User: What chemical problem does the site on Immunity protein 10, from Gammaproteobacteria, pose for a minibinder?

Target sequence: MGTFAFEAKSVAIEQPVGEFHLVGFADSEFNTNIYLMLQRALEFDDQDVELGMDTYHVEWCGQESSGYGGISQFVLKTNCAEITFSPNTAETLDGLVRLFISFQLSPSEHLALRAALTSIFEGSGCLVVAGA

Starting binder: MKSKEERMEELVEVLREFLLERAKEKGPKGVREGYEMLNNMPGWPVRAKYILRRILSRYYDKNFRKQ

The predicted pose of the binder on its target:
């Protein structure tokens, strides 16, 4: 039943060499306490499958509030995102059910974000791009 | 001359090696020390910290979480 909203002053779109896609939304560029980090490995090995790591990873404001999968819907708009978490995932994320993130991105940054999220959510069917 | 982004990437790679070696040597304690080091780096942008934190937490999940 928890709903939260924040402005992301930092939107990180990273792909460390040969490892994973990473998107991070943080309330500050340097010293953040409010953040959502999404990550998906480029490839999954047998250990990933055995450990349930064969999908995207979600972290909300700390390693203690993290898990694999569990976003029911991610709506990407021009200047914001609306995220709904499944009930089991919300319990893992300290009760977070719905998250609203606002941001300011150039058109090229938004395109990069959309591409990264498309890759992160591949196969999950949860990404909705509004106004596309 | 290297760009600001190229210098950050090189430094992230050096720290990745350092943090993973400590995790291999010290196990879960090494991972915890790595998180503390990253939390105490106030001059670094959050995006660099995200990469390094996820590298550490992924190493933890693969080697320590289910053992």
């Amino acid at each position: 039943m928890g709903t939260f909203a924040f402005e992301a002053k930092s939107v990180a779109i990273e792909q460390p060499v040969g490892e994973f896609h990473l998107v991070g939304f943080a309330d500050s560029e340097f010293n953040t306490n409010i953040y959502l980090m999404l990550q998906r490995a480029l490839e999954f090995d047998d250990q990933d499958v055995e450990l349930g790591m064969d999908t995207y990873h979600v972290e909300w404001c700390g390693q203690e509030s993290s898990g694999y999968g569990g976003i029911s819907q991610f709506v990407l708009k021009t200047n914001c995102a609306e995220i709904t978490f499944s009930p089991n995932t919300a319990e893992t994320l300290d009760g977070l059910v719905r998250l609203f993130i606002s941001f300011q991105l150039s058109p090229s940054e938004h395109l990069a974000l959309r591409a990264a999220l498309t890759s992160i959510f591949e196969g999950s069917g949860c990404l909705v791009v509004a106004g596309a | 001359m290297k760009s600001k982004e190229e210098r950050m990437e090189e430094l992230v790679e050096v720290l990745r090696e350092f943090l993973l070696e400590r995790a291999k040597e010290k196990g879960p304690k090494g991972v915890r020390e790595g998180y503390e080091m990253l939390n105490n780096m106030p001059g670094w942008p959050v995006r660099a910290k995200y990469i390094l934190r996820r590298i550490l937490s992924r190493y933890y999940d693969k080697n320590f979480r289910k053992q």

Advisor: The site mixes nonpolar and aromatic side chains with many acidic ones, across strands, loops and a helix. A binder has to cover greasy surface while leaving the charges either paired or in water. All structures and binding outcomes here are predicted, not measured. Each round is compared with the baseline, the best design so far.

User: What does Q to R at position 67, the binder's C-terminus, do?

Advisor: Predicted binding is essentially unchanged. Neither side chain keeps a steady contact with the target, so the added charge finds no lasting partner. The baseline stays.

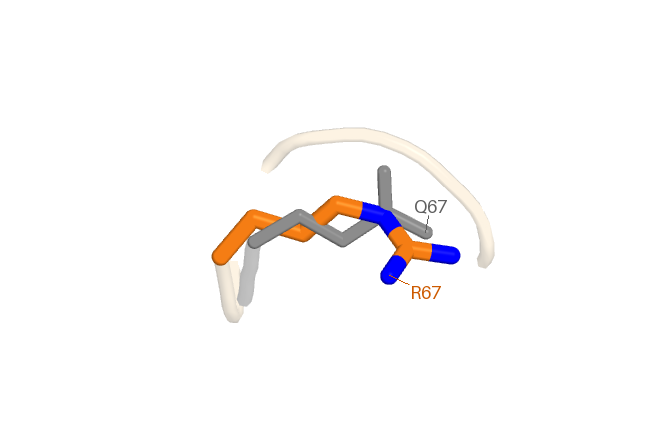
Q to R at position 67, old side chain gray and new orange, with no target residue (otherwise blue) near enough to draw. Here and below, any dashes link polar atoms that lie close in one sampled model; the text follows the consensus of the predictions, so the two can differ.

User: And Y to V at position 50, in helix 3?

Advisor: This is expected to reduce affinity sharply, and is dropped. Tyrosine lies across target A12, L22, G24, Y35 and M37 and hydrogen-bonds to the F25 backbone. Valine only grazes L22 and M37, the binder shifts, and its R53 loses a hydrogen bond to target Q63. Valine is probably too short to fill this patch.

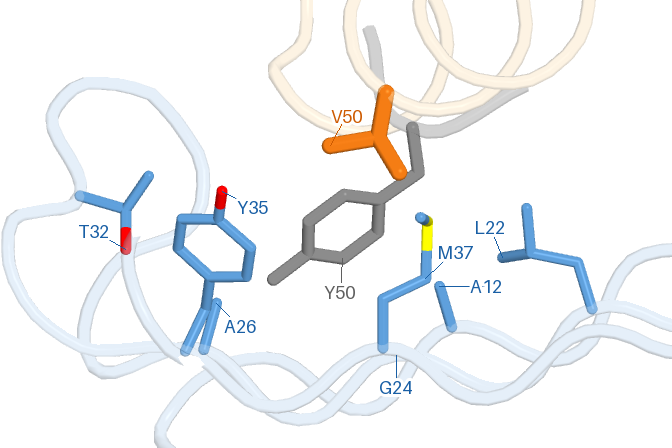
Y to V at position 50, with target A12, L22, G24, Y35 and M37.

User: What about W to F at position 44, K to H at 62 and R to V at 65 together?

Advisor: They come out level in the prediction, and none is kept. Loop residue 44 still brushes target E29 and F30. In helix 3, H62 trades lysine's salt bridges with target D45 and D48 for a hydrogen bond to D48. In the tail, V65 loses the hydrogen bond to target L51's backbone. Individual effects could be small or could cancel.

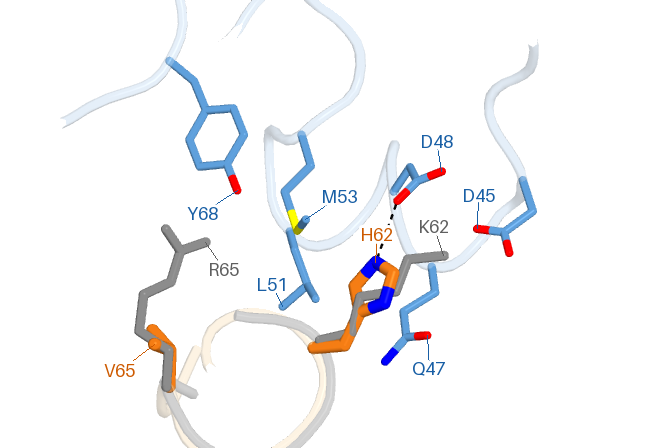
K to H at position 62 and R to V at 65, with target D45, Q47, D48 and L51.

User: How does K to A at position 62 fare alone?

Advisor: It is predicted to strengthen binding, and joins the baseline. Alanine gives up the salt bridges and only skims target Q47, L51 and M53, which does not explain a gain. Adjustments elsewhere may contribute: binder R47 switches its salt bridge from target E14 to E29, and binder R54 rests against target Y68 in place of F20.

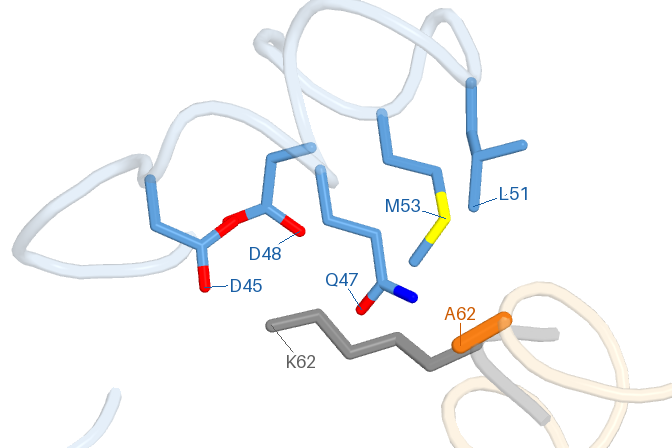
K to A at position 62, with target D45, Q47, D48, L51 and M53.

User: What happens with W to L at position 44?

Advisor: It comes out far behind in the prediction, so tryptophan stays. Both residues make only glancing contact with target E29 and F30, and binder R47 regains its salt bridge to target E14. These contacts leave the drop unexplained.

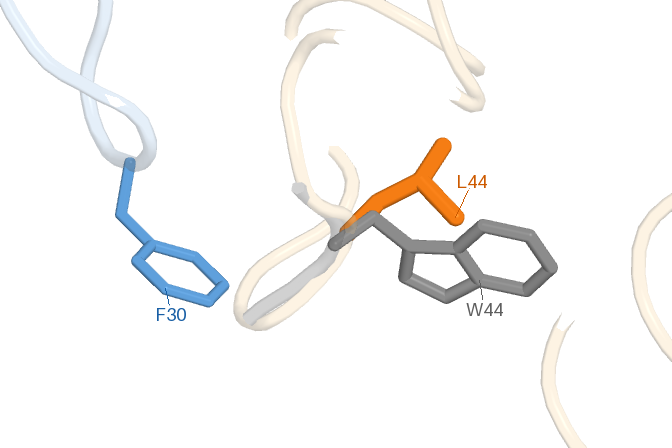
W to L at position 44, beside target F30.

User: And I to V at position 51, in helix 3?

Advisor: The predicted effect is neutral, and isoleucine stays. It sits against target P16, whereas valine, one carbon shorter, only brushes target F20 and L22. The P16 contact seems dispensable here.

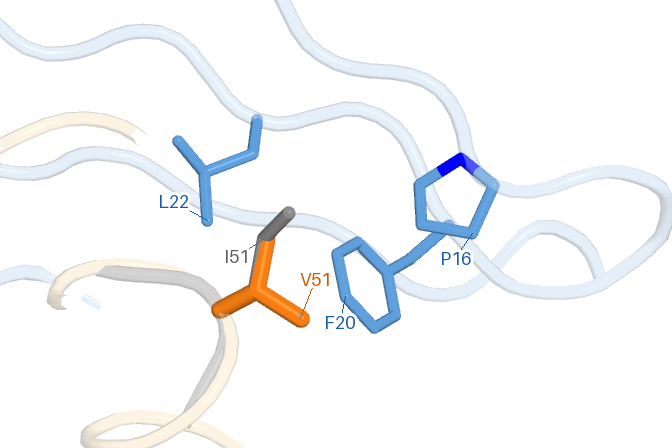
I to V at position 51, with target P16, F20 and L22.

User: What about R to Y at position 53, on the same helix?

Advisor: This is expected to enhance affinity, and is carried forward alongside A62. Arginine forms a salt bridge with target E59 and hydrogen bonds with target Y35 and Q63. The new ring instead leans on target Y35, while the binder's own Y35, in helix 2, gains a hydrogen bond to target E59 and contact with G62. The benefit may come from adding aromatic contact while still giving E59 a polar partner.

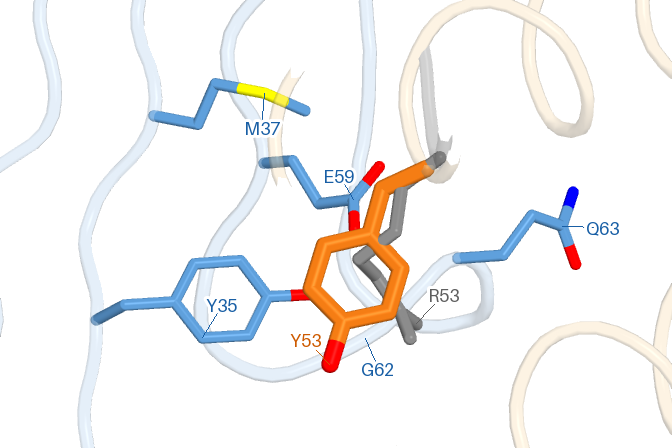
R to Y at position 53, with target Y35, M37, E59, G62 and Q63.

User: What comes of R to M at position 58, D to N at 61 and R to V at 65?

Advisor: The set is predicted to weaken binding greatly, and is discarded. In the baseline's helix 3, R58 pairs with target D48, D61 hydrogen-bonds to target Y68, and both lie against target M53. The variant cannot be placed reliably, so its contacts are unknown. V65 also appears in an earlier neutral combination, which casts suspicion on 58 and 61, but neither is isolated.

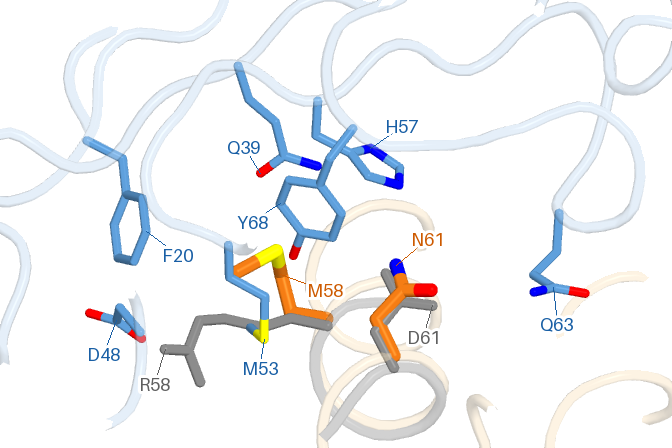
R to M at position 58 and D to N at 61, with target D48, M53 and Y68.

User: How about Y to L at position 50?

Advisor: It comes out even in the prediction, leaving the baseline as it is. Leucine lacks tyrosine's hydrogen bond and its reach to target A12 and L22, but still covers target G24, Y35 and M37. Set beside valine, this suggests that sufficient nonpolar bulk matters more than the ring or hydroxyl.

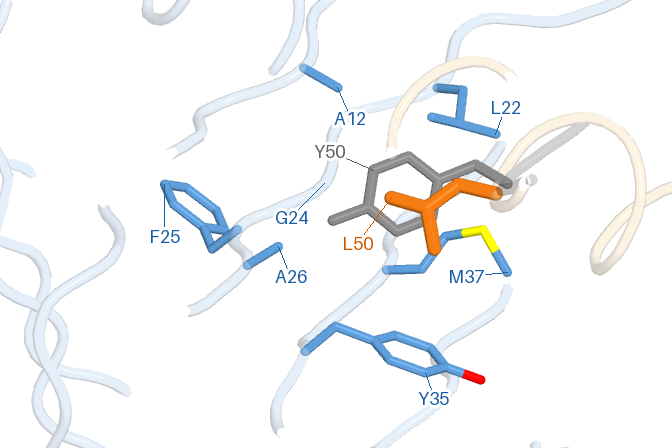
Y to L at position 50, with target A12, L22, G24, F25, Y35 and M37.

User: What does W to L at position 44 do on the present baseline?

Advisor: Expected affinity hardly moves, and it is not adopted. The light contact with target E29 and F30 persists. The same substitution is strongly unfavorable with binder R53 and neutral with Y53, so its effect appears to depend on the surrounding sequence.

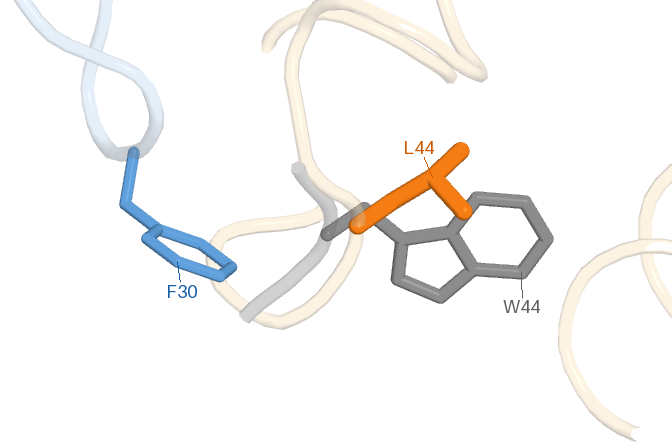
W to L at position 44, with target F30.

User: And R to A at position 47, early in helix 3?

Advisor: Binding is predicted to stay much the same, and arginine remains. It touches target A12 and forms a salt bridge with E29, while alanine scarcely reaches target A12 and E14. That bridge may be worth little, since pairing charges also costs them some hydration.

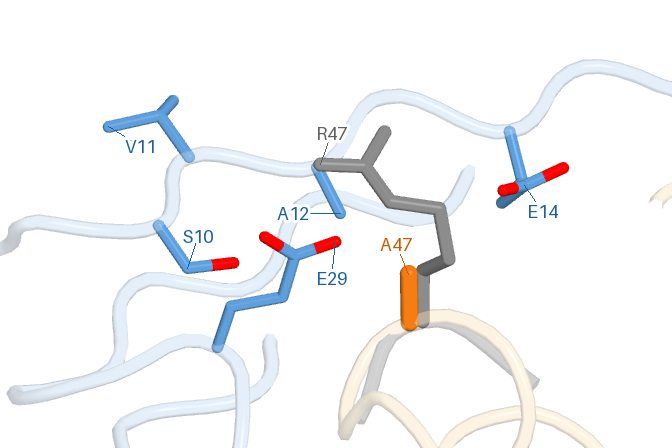
R to A at position 47, with target A12, E14 and E29.

User: What about combining W to L at position 44, Y to L at 50 and A to K at 62?

Advisor: The predicted effect is positive, and all three enter the baseline. Binder L44 remains at the fringe, and L50 covers target G24, Y35 and M37. The restored K62 makes a salt bridge with target D48 and a backbone hydrogen bond with Q47, and lies along L51 and M53. Binder R47 and I51 settle against target E14, although binder E5 brings a like charge near it.

Each leucine alone is neutral on the preceding baseline, and alanine beats lysine in an earlier round, so the gain belongs to the combination.

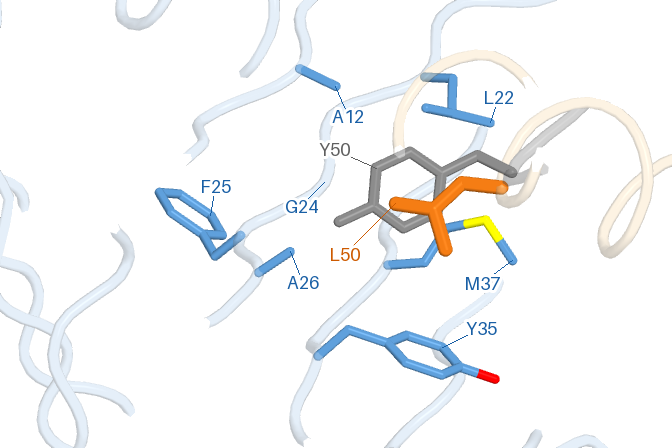
Y to L at position 50, with target L22, G24, Y35 and M37.

User: How does V to A at position 46, at the start of helix 3, fare?

Advisor: It ties with the baseline in the prediction, and valine stays. Alanine loses contact with target A26 and T32 but keeps the main-chain hydrogen bond to target E29. That bond needs no particular side chain, which may explain the tolerance.

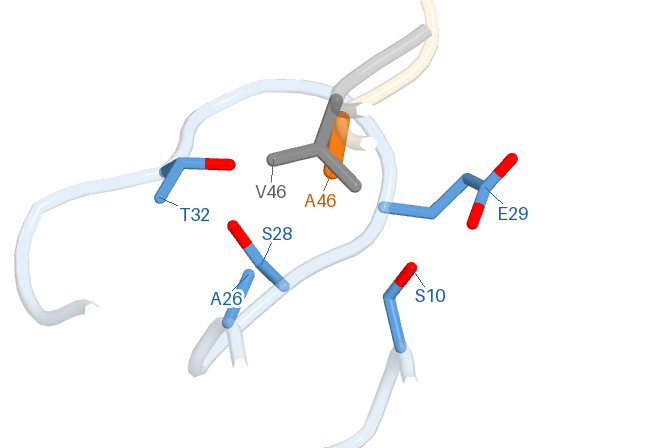
V to A at position 46, with target A26, E29 and T32.

User: And S to T at position 57, further along that helix?

Advisor: No real change in affinity is expected, so serine stays. Both sit loosely by target H57, E59 and Q63, and threonine also brushes S66. Binder L50 gains contact with target L22, while binder R54 loses its hydrogen bonds to target H57 and Y68, possibly an even trade.

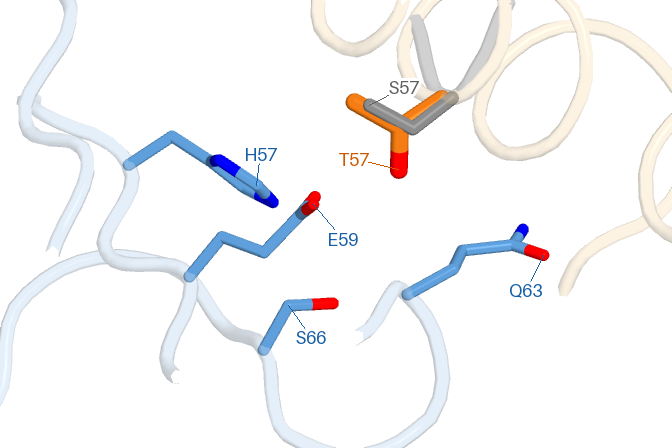
S to T at position 57, with target H57, E59, Q63 and S66.

User: What about G to S at position 43, in the loop before helix 3?

Advisor: The predicted effect is negligible, and glycine stays. Either residue only grazes target F30, so the loop seems to accept a small side chain without profiting from it.

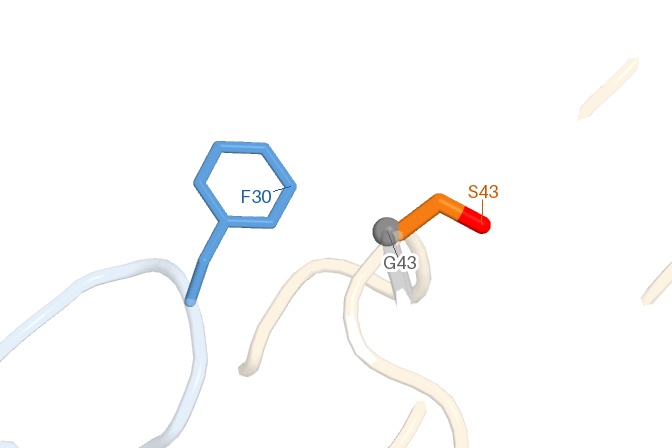
G to S at position 43, beside target F30.

User: What does K to L at position 62 do?

Advisor: Predicted binding holds steady, and lysine is retained. Leucine loses the salt bridge to target D48, the hydrogen bond to Q47 and the L51 contact, but still rests on Q47 and M53. As with histidine and alanine, a positive charge here looks optional.

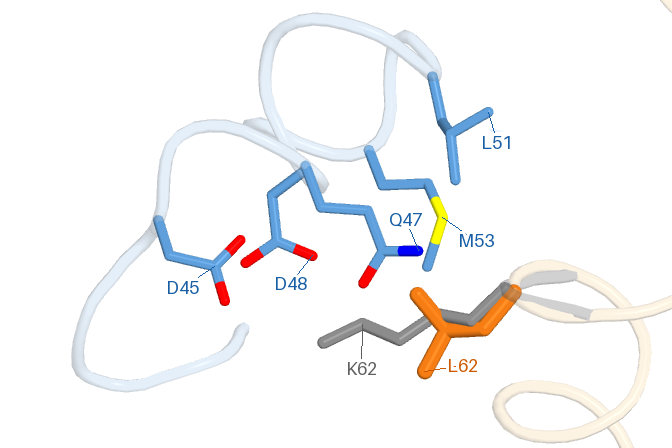
K to L at position 62, with target Q47, D48, L51 and M53.

User: Which design ranks highest overall?

Advisor: The one carrying W to L at position 44, Y to L at 50 and R to Y at 53, with lysine back at 62. It comes out far ahead of the start in the prediction, with a confidently modelled interface.

Its sequence: MKSKEERMEELVEVLREFLLERAKEKGPKGVREGYEMLNNMPGLPVRAKLILYRILSRYYDKNFRKQ

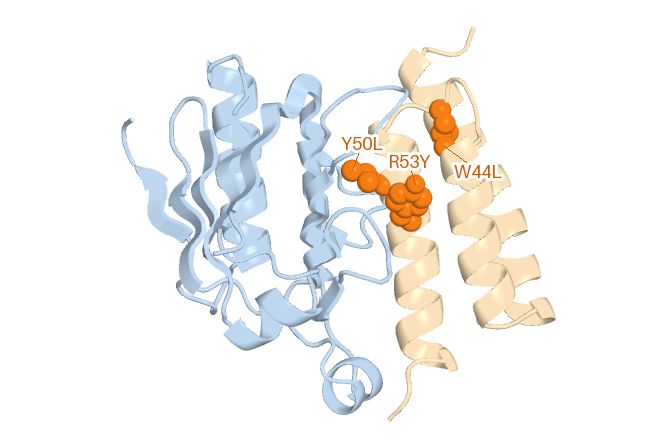
The whole final complex, target pale blue and binder pale orange, with side chains that differ from the start as orange spheres.

User: So what does this target want from a binder?

Advisor: The predictions favor a helix laid across the target's strands, with a sizeable hydrophobic residue, leucine or tyrosine, at binder position 50 covering target G24, Y35 and M37. They prefer tyrosine to arginine at 53, with the binder's Y35 partnering target E59.

Further along, the top design keeps R54 hydrogen-bonded to target Q39, H57 and Y68, though that position is never varied. Its R58 pairs with target D48, and its D61 bonds to target Y68. Binder positions 46, 47 and 51 each tolerate a smaller side chain, while the preferred residues at 44 and 62 depend on the rest of the sequence.

The predictions argue against valine at 50, against replacing R58, D61 and R65 together with uncharged residues, and against leucine at 44 alongside R53 and A62.